# Reshaping a nanobody against a MarR family regulator

Our target is a MarR family transcriptional regulator from candidate phyla bacteria, possibly just one domain of it: MDAPYQLIGQFLREHPDVFCVDCLAKAIEASPSQVSMATQRLLAGEAAFAARLDICSRCARRRMVIRAAA

Our starting binder is a nanobody: QVQLQESGGGLVQAGSSLRLACAATGSIRLILAMGWYRQAPGKQRGMVAIILVDGSTYYADSVKGRFTISRDNAKNTVYLQMNSLKPEDTATYYCHAIIVLADSRTGYGPFYWGQGTQVTVSS

A model of the two together, with the target as the first chain:
């Protein structure tokens, strides 16, 4: 049970927008390295989450962003 | 399709350096992320270093200051410079990438793995 993994998964399911690693880190109060590890686990864990190049919903910069898949 | 080819592994003495390379080939529109995971016997595969499409880099705490990830966009190749190697760095190192294919209709990229390269650090 990895706290950042669970928090990010829940956050993304509750917020249908797209977020970059740095903005996710701020949202769950974890380090960017912890968030990067957790998001990679979510993305590798099948179709529940997806990544693309897009405008981050929080910082409005073009980043690799992550979202919960429909 | 996409293939990831690792190179640069081997057997070295503690304190030595190695440089891993991973080249991505295939029908690639965009690489969202590339990097390295490692797995030692009896342990889960863990992230070592990743570089994102915007150039941001992230490292596991155990390798910060010793390992450096870099990328050559012209060659779709990522490198891991591993300095001050320790016996605990012994593992199979897997290249990974998140890649949008040339014919993607969605702009999302699946996760890809290389076959792994062995790094063994003796004391």

The site we will look at has a helical side, including the target's Asp22, Ser36, Met37 and Gln40, and a strand side, running from Ala50 to Leu53 and taking in Arg62, Arg63, Met64 and Arg67. Residues are numbered sequentially along each chain, with no antibody numbering scheme.

Every structure and binding effect here is computed, not measured, and may be mistaken. Substitutions are always in the binder, and each variant is built on the best design so far, the current lead. We begin with the starting nanobody, which has no reliably modelled position on the target.

## Leucine in place of Ile50, phenylalanine in place of Tyr108

For binding to the target, leucine in place of Ile50 with phenylalanine in place of Tyr108 is predicted to be detrimental. One moves a branch point in CDR2, and the other removes a hydroxyl in CDR3. Neither design docks convincingly, so we have no contacts to explain the drop, and we keep the starting sequence.

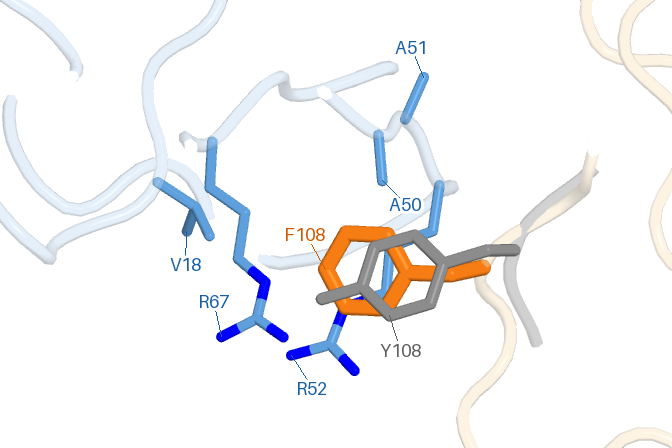
Phenylalanine in place of Tyr108 near the target's Ala50, Ala51, Arg52 and Arg67, with the old side chain gray, the new one orange and target residues blue. Here and below, any dashes link polar atoms that lie close in one sampled model; the description keeps to bonds found in a majority of the models.

## Phenylalanine in place of Leu30, methionine in place of Thr106

Phenylalanine in place of Leu30 with methionine in place of Thr106 earns a predicted label of affinity-reducing. These put larger, greasier side chains into CDR1 and CDR3. The binder's position remains uncertain, so the cause is hidden, and we keep neither.

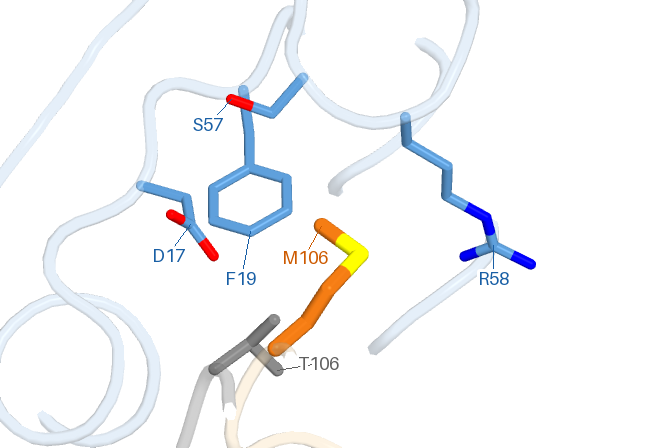
Methionine in place of Thr106 near the target's Asp17, Phe19, Ser57 and Arg58, with the old binder overlaid on the new pose.

## Phenylalanine in place of Leu30, valine in place of Leu32

If the binder takes on phenylalanine in place of Leu30 and valine in place of Leu32, its engagement with the target is expected to be impaired. One CDR1 side chain grows while the other shrinks. With no dependable complex, we cannot say which matters, and both leucines stay.

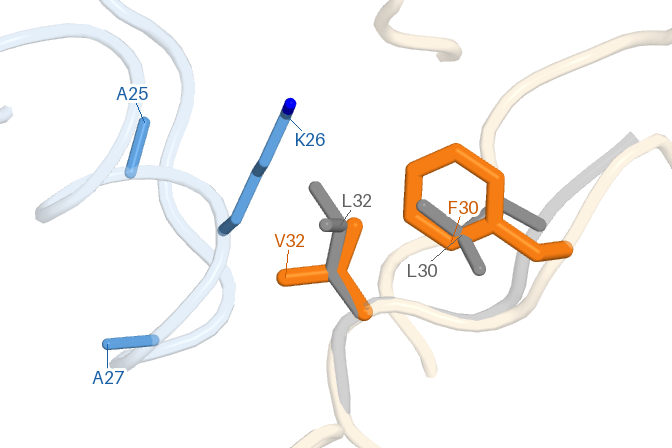
Phenylalanine in place of Leu30 and valine in place of Leu32, with the target's Ala25, Lys26 and Ala27 and the old binder overlaid on the new pose.

## Phenylalanine in place of Tyr108

On its own, phenylalanine in place of Tyr108 is predicted to be detrimental to binding. Only the hydroxyl has gone from this CDR3 ring, which suggests that polarity has some value here. No trustworthy pose shows us why. Tyrosine stays.

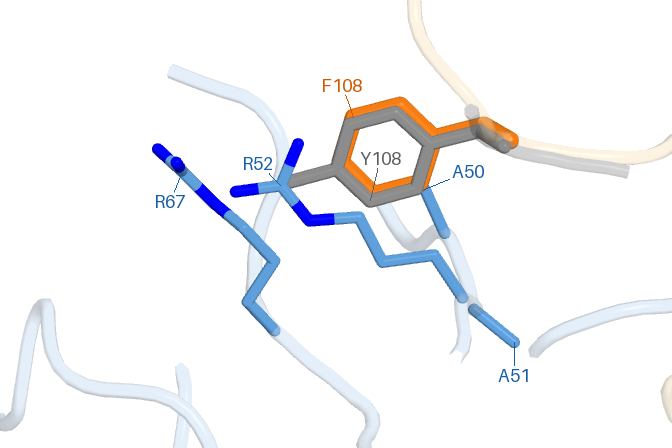
Phenylalanine in place of Tyr108 beside the target's Ala50, Ala51, Arg52 and Arg67.

## Aspartate in place of Tyr58, asparagine in place of Ser104

Aspartate in place of Tyr58 with asparagine in place of Ser104 comes out as affinity-reducing in the prediction. CDR2 trades a broad ring for a short acid, and CDR3 gains an amide. Docking is still unresolved, so we set the pair aside without a structural explanation.

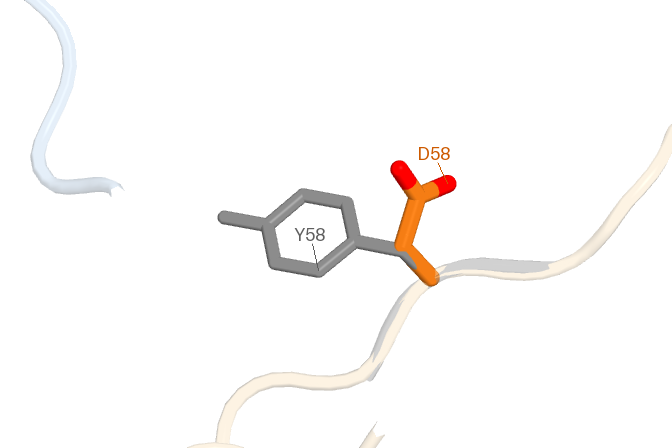
Aspartate in place of Tyr58, with the old binder overlaid on the new pose and no target residue near enough to draw.

## Leucine in place of Gly109

Give the binder leucine in place of Gly109, and its modelled engagement is impaired. Glycine permits backbone shapes that other residues resist, so CDR3 may need that freedom. Without a credible pose this remains a guess. We keep the glycine.

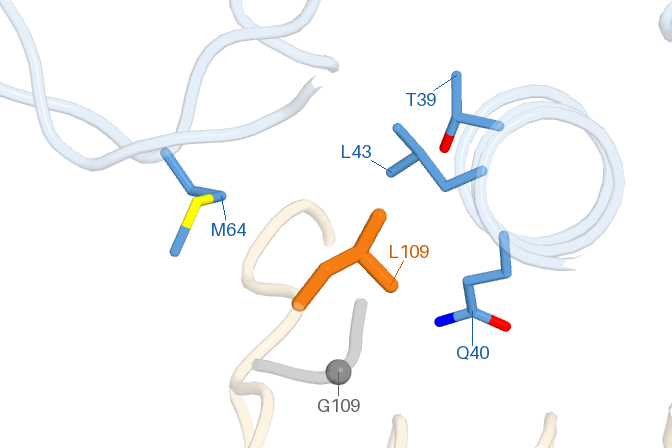
Leucine in place of Gly109 near the target's Thr39, Gln40, Leu43 and Met64, with the old binder overlaid on the new pose.

## Tyrosine in place of Leu30, methionine in place of Ile98

For predicted binding, tyrosine in place of Leu30 with methionine in place of Ile98 is detrimental. CDR1 gains a ring and CDR3 a more flexible chain, yet the binder finds no settled position. Every aromatic so far at 30 has come with a second substitution, so we cannot single it out. The starting sequence remains the current lead.

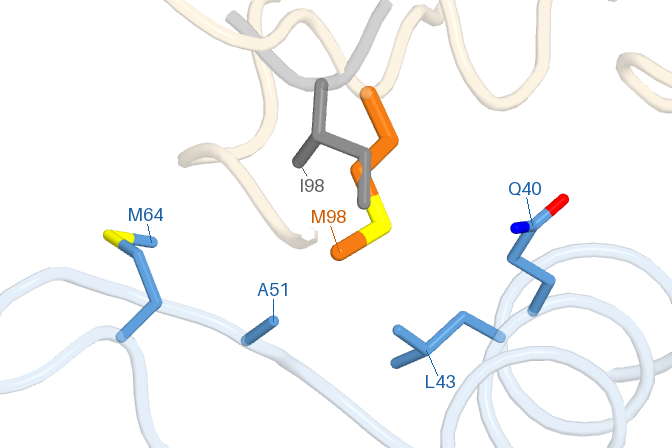
Methionine in place of Ile98 near the target's Gln40, Leu43, Ala51 and Met64.

## Glutamine in place of Asp54

The prediction for glutamine in place of Asp54 is affinity-enhancing. Where we had no reliable complex, we now have one, with this CDR2 glutamine resting against the target's Arg63 and hydrogen bonding to the backbone of Met64. You might expect an acid to suit an arginine neighbor. But glutamine reaches farther and can donate a hydrogen bond as well as accept one, which may matter more. This variant becomes the current lead.

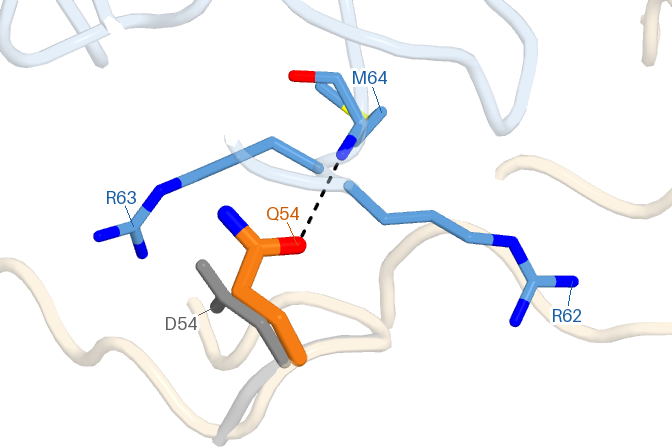
Glutamine in place of Asp54 beside the target's Arg62, Arg63 and Met64.

## Isoleucine in place of Leu32

With isoleucine in place of Leu32, engagement is expected to be severely impaired. In the current lead, this CDR1 leucine nestles against the target's Ala51, Arg52, Leu53 and Met64. With isoleucine, the docking becomes unreliable. The two side chains have the same atoms, but isoleucine branches nearer the backbone, so this largely hydrophobic patch seems to select for shape. Leucine stays.

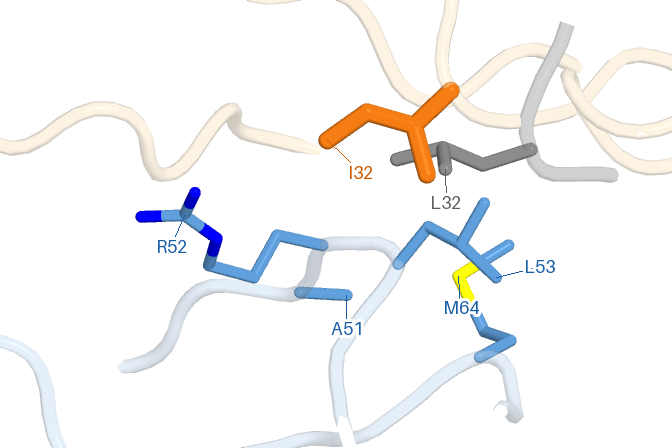
Isoleucine in place of Leu32 beside the target's Ala51, Arg52, Leu53 and Met64.

## Aspartate in place of Leu32, valine in place of Ile50

Aspartate in place of Leu32 with valine in place of Ile50 is predicted to be highly detrimental to binding. We give up the leucine's fit on the strands, shorten the residue that leans on the target's Gln40, and lose the defined pose. A charge beside the target's Leu53 and Met64 is plausibly costly, though valine could share the blame. Neither is kept.

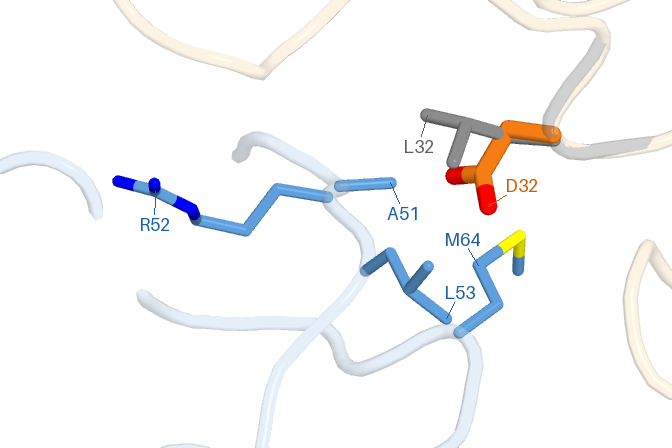
Aspartate in place of Leu32 near the target's Ala51, Arg52, Leu53 and Met64, with the variant overlaid on the earlier pose.

## Phenylalanine in place of Tyr58, histidine in place of Tyr108

The computed verdict on phenylalanine in place of Tyr58 with histidine in place of Tyr108 is strongly affinity-reducing. The binder's Tyr58 lies across the target's Val21, Pro32, Ser33 and Ser36 and hydrogen bonds to Asp22. Its Tyr108 covers the target's Ala50, Ala51, Arg52 and Arg67. The variant has no dependable placement. Either the missing hydroxyl at 58 or the smaller ring at 108 could be responsible, and both tyrosines remain.

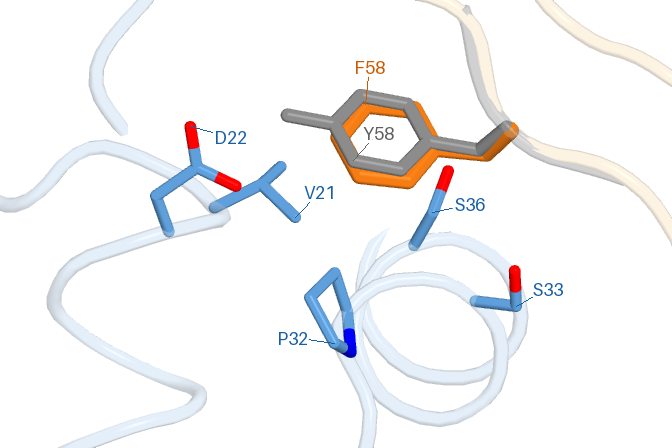
Phenylalanine in place of Tyr58 near the target's Val21, Asp22, Pro32, Ser33 and Ser36, with the variant overlaid on the earlier pose.

## Aspartate in place of Ser56, glutamate in place of Tyr108

If the binder takes on aspartate in place of Ser56 and glutamate in place of Tyr108, its predicted engagement is greatly enhanced. In CDR2, serine only grazes the target's Arg63, whereas aspartate forms a salt bridge with it, though close to the like charge of the target's Asp22. In CDR3, glutamate keeps the packing against Ala50, Ala51 and Arg52 and adds salt bridges to Arg52 and Arg67. Acids appear to complement this arginine-rich surface, but we cannot divide the credit. Both enter the current lead.

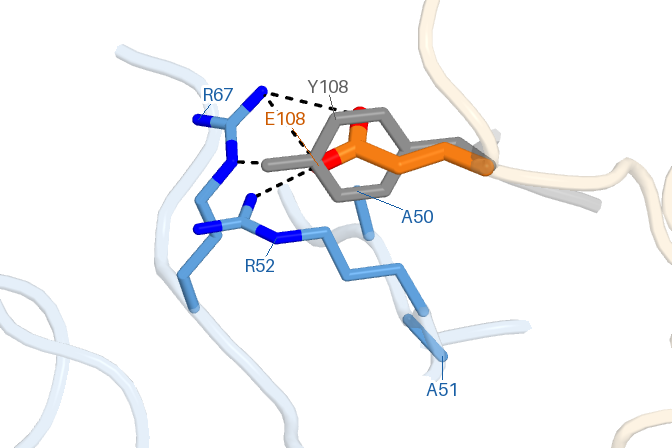
Glutamate in place of Tyr108 beside the target's Ala50, Ala51, Arg52 and Arg67.

## Valine in place of Leu32, leucine in place of Val53

For binding, valine in place of Leu32 with leucine in place of Val53 is expected to be very detrimental. Both original residues touch the target's Met64, with Leu32 also reaching Ala51, Arg52 and Leu53. After the swap, no convincing pose remains. Valine branches early, like isoleucine, so position 32 is a reasonable suspect, although the CDR2 substitution is not tested separately. We keep neither.

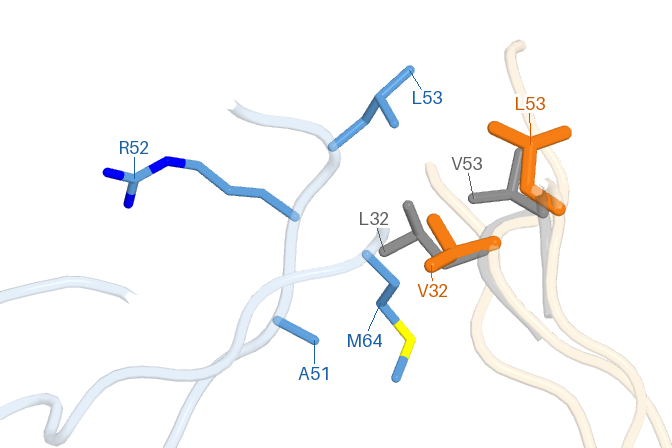
Valine in place of Leu32 and leucine in place of Val53 near the target's Ala51, Arg52, Leu53 and Met64, with the variant overlaid on the earlier pose.

## Isoleucine in place of Val53, arginine in place of Pro110

Isoleucine in place of Val53 with arginine in place of Pro110 is annotated as affinity-enhancing in the prediction. Valine touches only the target's Met64, while the longer isoleucine also reaches Leu53. Neither residue at 110 makes a lasting contact, but next door the binder's Gly109 gains a backbone-to-backbone hydrogen bond with the target's Ala51. Meanwhile, the binder's Leu30 lets go of Leu53, and its Glu108 of Ala51. Fuller hydrophobic packing, a CDR3 freed from proline, or both could explain the gain. We carry both substitutions forward.

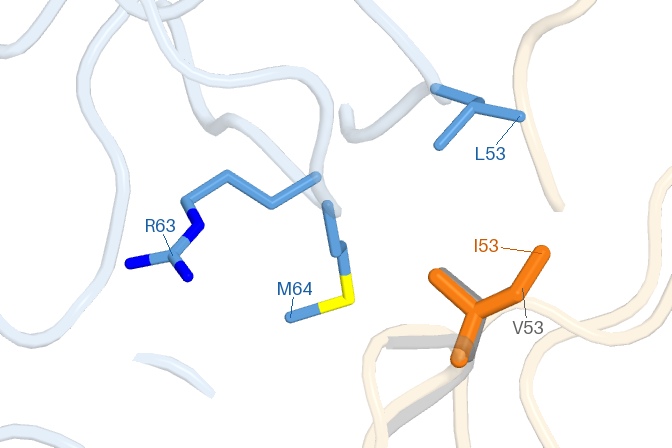
Isoleucine in place of Val53 beside the target's Leu53, Arg63 and Met64.

## Glutamine in place of Ile50, histidine in place of Tyr58

With glutamine in place of Ile50 and histidine in place of Tyr58, engagement is expected to be roughly preserved. Glutamine still packs against the target's Gln40 and adds hydrogen bonds to it and to Ser36. Histidine retains Pro32, Ser33 and Ser36 but loses Val21 and the hydrogen bond to Asp22. So that bond looks dispensable, at least alongside glutamine at 50. The current lead is unchanged.

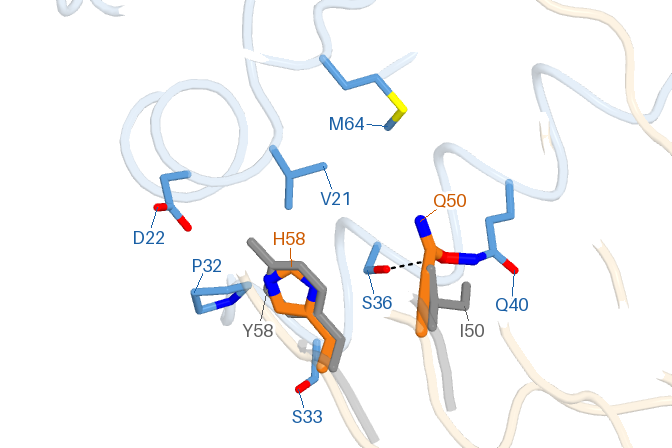
Glutamine in place of Ile50 and histidine in place of Tyr58, with the target's Val21, Asp22, Pro32, Ser33, Ser36 and Gln40.

## Leucine in place of Glu108

For binding to the target, leucine in place of Glu108 is computed to be detrimental. Leucine still packs against the target's Ala50 and Arg52, but the salt bridges to Arg52 and Arg67 disappear. Because the packing partners are the same, this comparison points to the value of the charge. Glutamate stays.

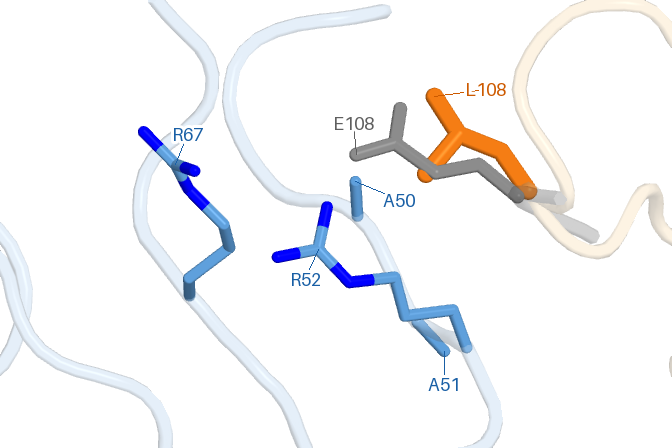
Leucine in place of Glu108 beside the target's Ala50, Ala51, Arg52 and Arg67.

## Glutamine in place of Ile50

Glutamine in place of Ile50, taken alone, is predicted to be about affinity-neutral. It again keeps contact with the target's Gln40 and adds hydrogen bonds to Ser36 and Gln40. Perhaps those bonds merely repay the cost of taking an amide out of water. The result also suggests that histidine at 58 costs little in the previous pairing. We retain isoleucine.

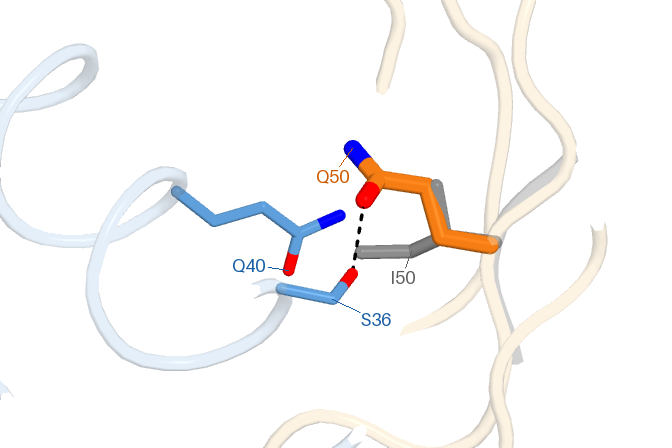
Glutamine in place of Ile50 beside the target's Ser36 and Gln40.

## Glutamate in place of Leu32, valine in place of Gln54

Should the binder take on glutamate in place of Leu32 and valine in place of Gln54, its modelled engagement is badly impaired. One puts a charge on the patch around the target's Leu53 and Met64. The other removes the glutamine that meets Arg63 and the Met64 backbone. The pose is no longer reliable, and either change might account for that. Neither is carried forward.

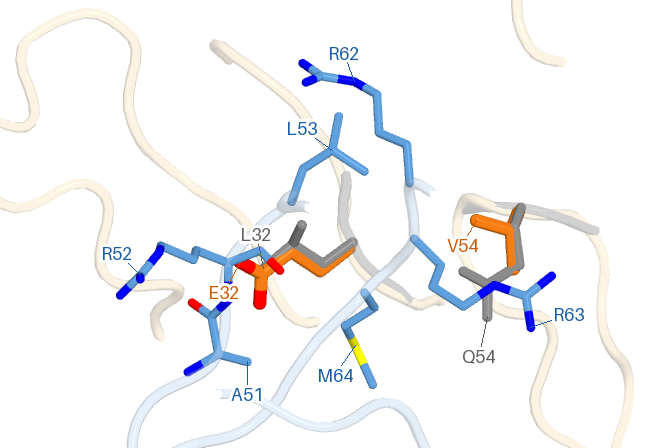
Glutamate in place of Leu32 and valine in place of Gln54 near the target's Ala51 to Leu53 and Arg62 to Met64, with the variant overlaid on the earlier pose.

## The design and its target

Our best design carries isoleucine in place of Val53, glutamine in place of Asp54, aspartate in place of Ser56, glutamate in place of Tyr108 and arginine in place of Pro110: QVQLQESGGGLVQAGSSLRLACAATGSIRLILAMGWYRQAPGKQRGMVAIILIQGDTYYADSVKGRFTISRDNAKNTVYLQMNSLKPEDTATYYCHAIIVLADSRTGEGRFYWGQGTQVTVSS

It is predicted to bind far better than the start, with a confidently modelled interface.

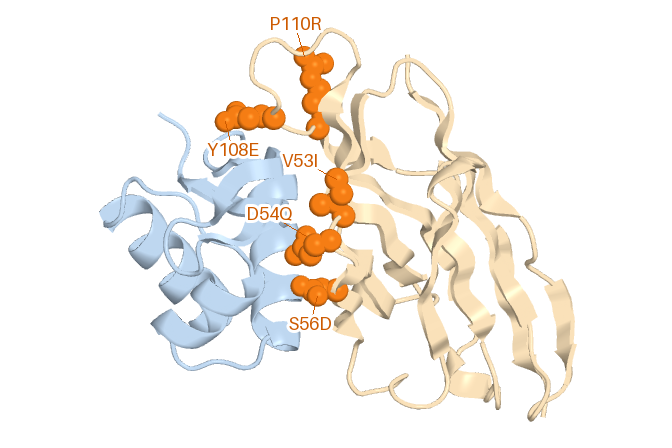
The whole final complex, with the target pale blue, the binder pale orange and side chains that differ from the start as orange spheres.

So what does this target want? On the strands, the predictions favor hydrophobic cover for its Met64, supplied by the binder's Leu32, Leu52 and Ile53, with leucine's particular shape at 32. They favor glutamine at 54 to reach the Met64 backbone, and an acid at 108 facing the target's Arg52 and Arg67. Glycine at 109 lies backbone to backbone with the target's Ala51. The case for the binder's Asp56 is weaker: it is never tested alone, and in the final model it remains near Asp22 without its salt bridge to Arg63.

The helical side looks more tolerant. The binder's framework Met47 meets the target's Met37, and its Phe111 meets Ala44, though neither is varied. Position 50 accepts isoleucine or glutamine against Gln40, and 58 accepts tyrosine or, alongside that glutamine, histidine.

The predictions argue against early branching at 32, and probably charge there too, against aspartate at 54, and against a purely hydrophobic side chain at 108. They favor a close hydrophobic fit around the target's Met64, with a hydrogen bond to its backbone and a negative charge facing Arg52 and Arg67.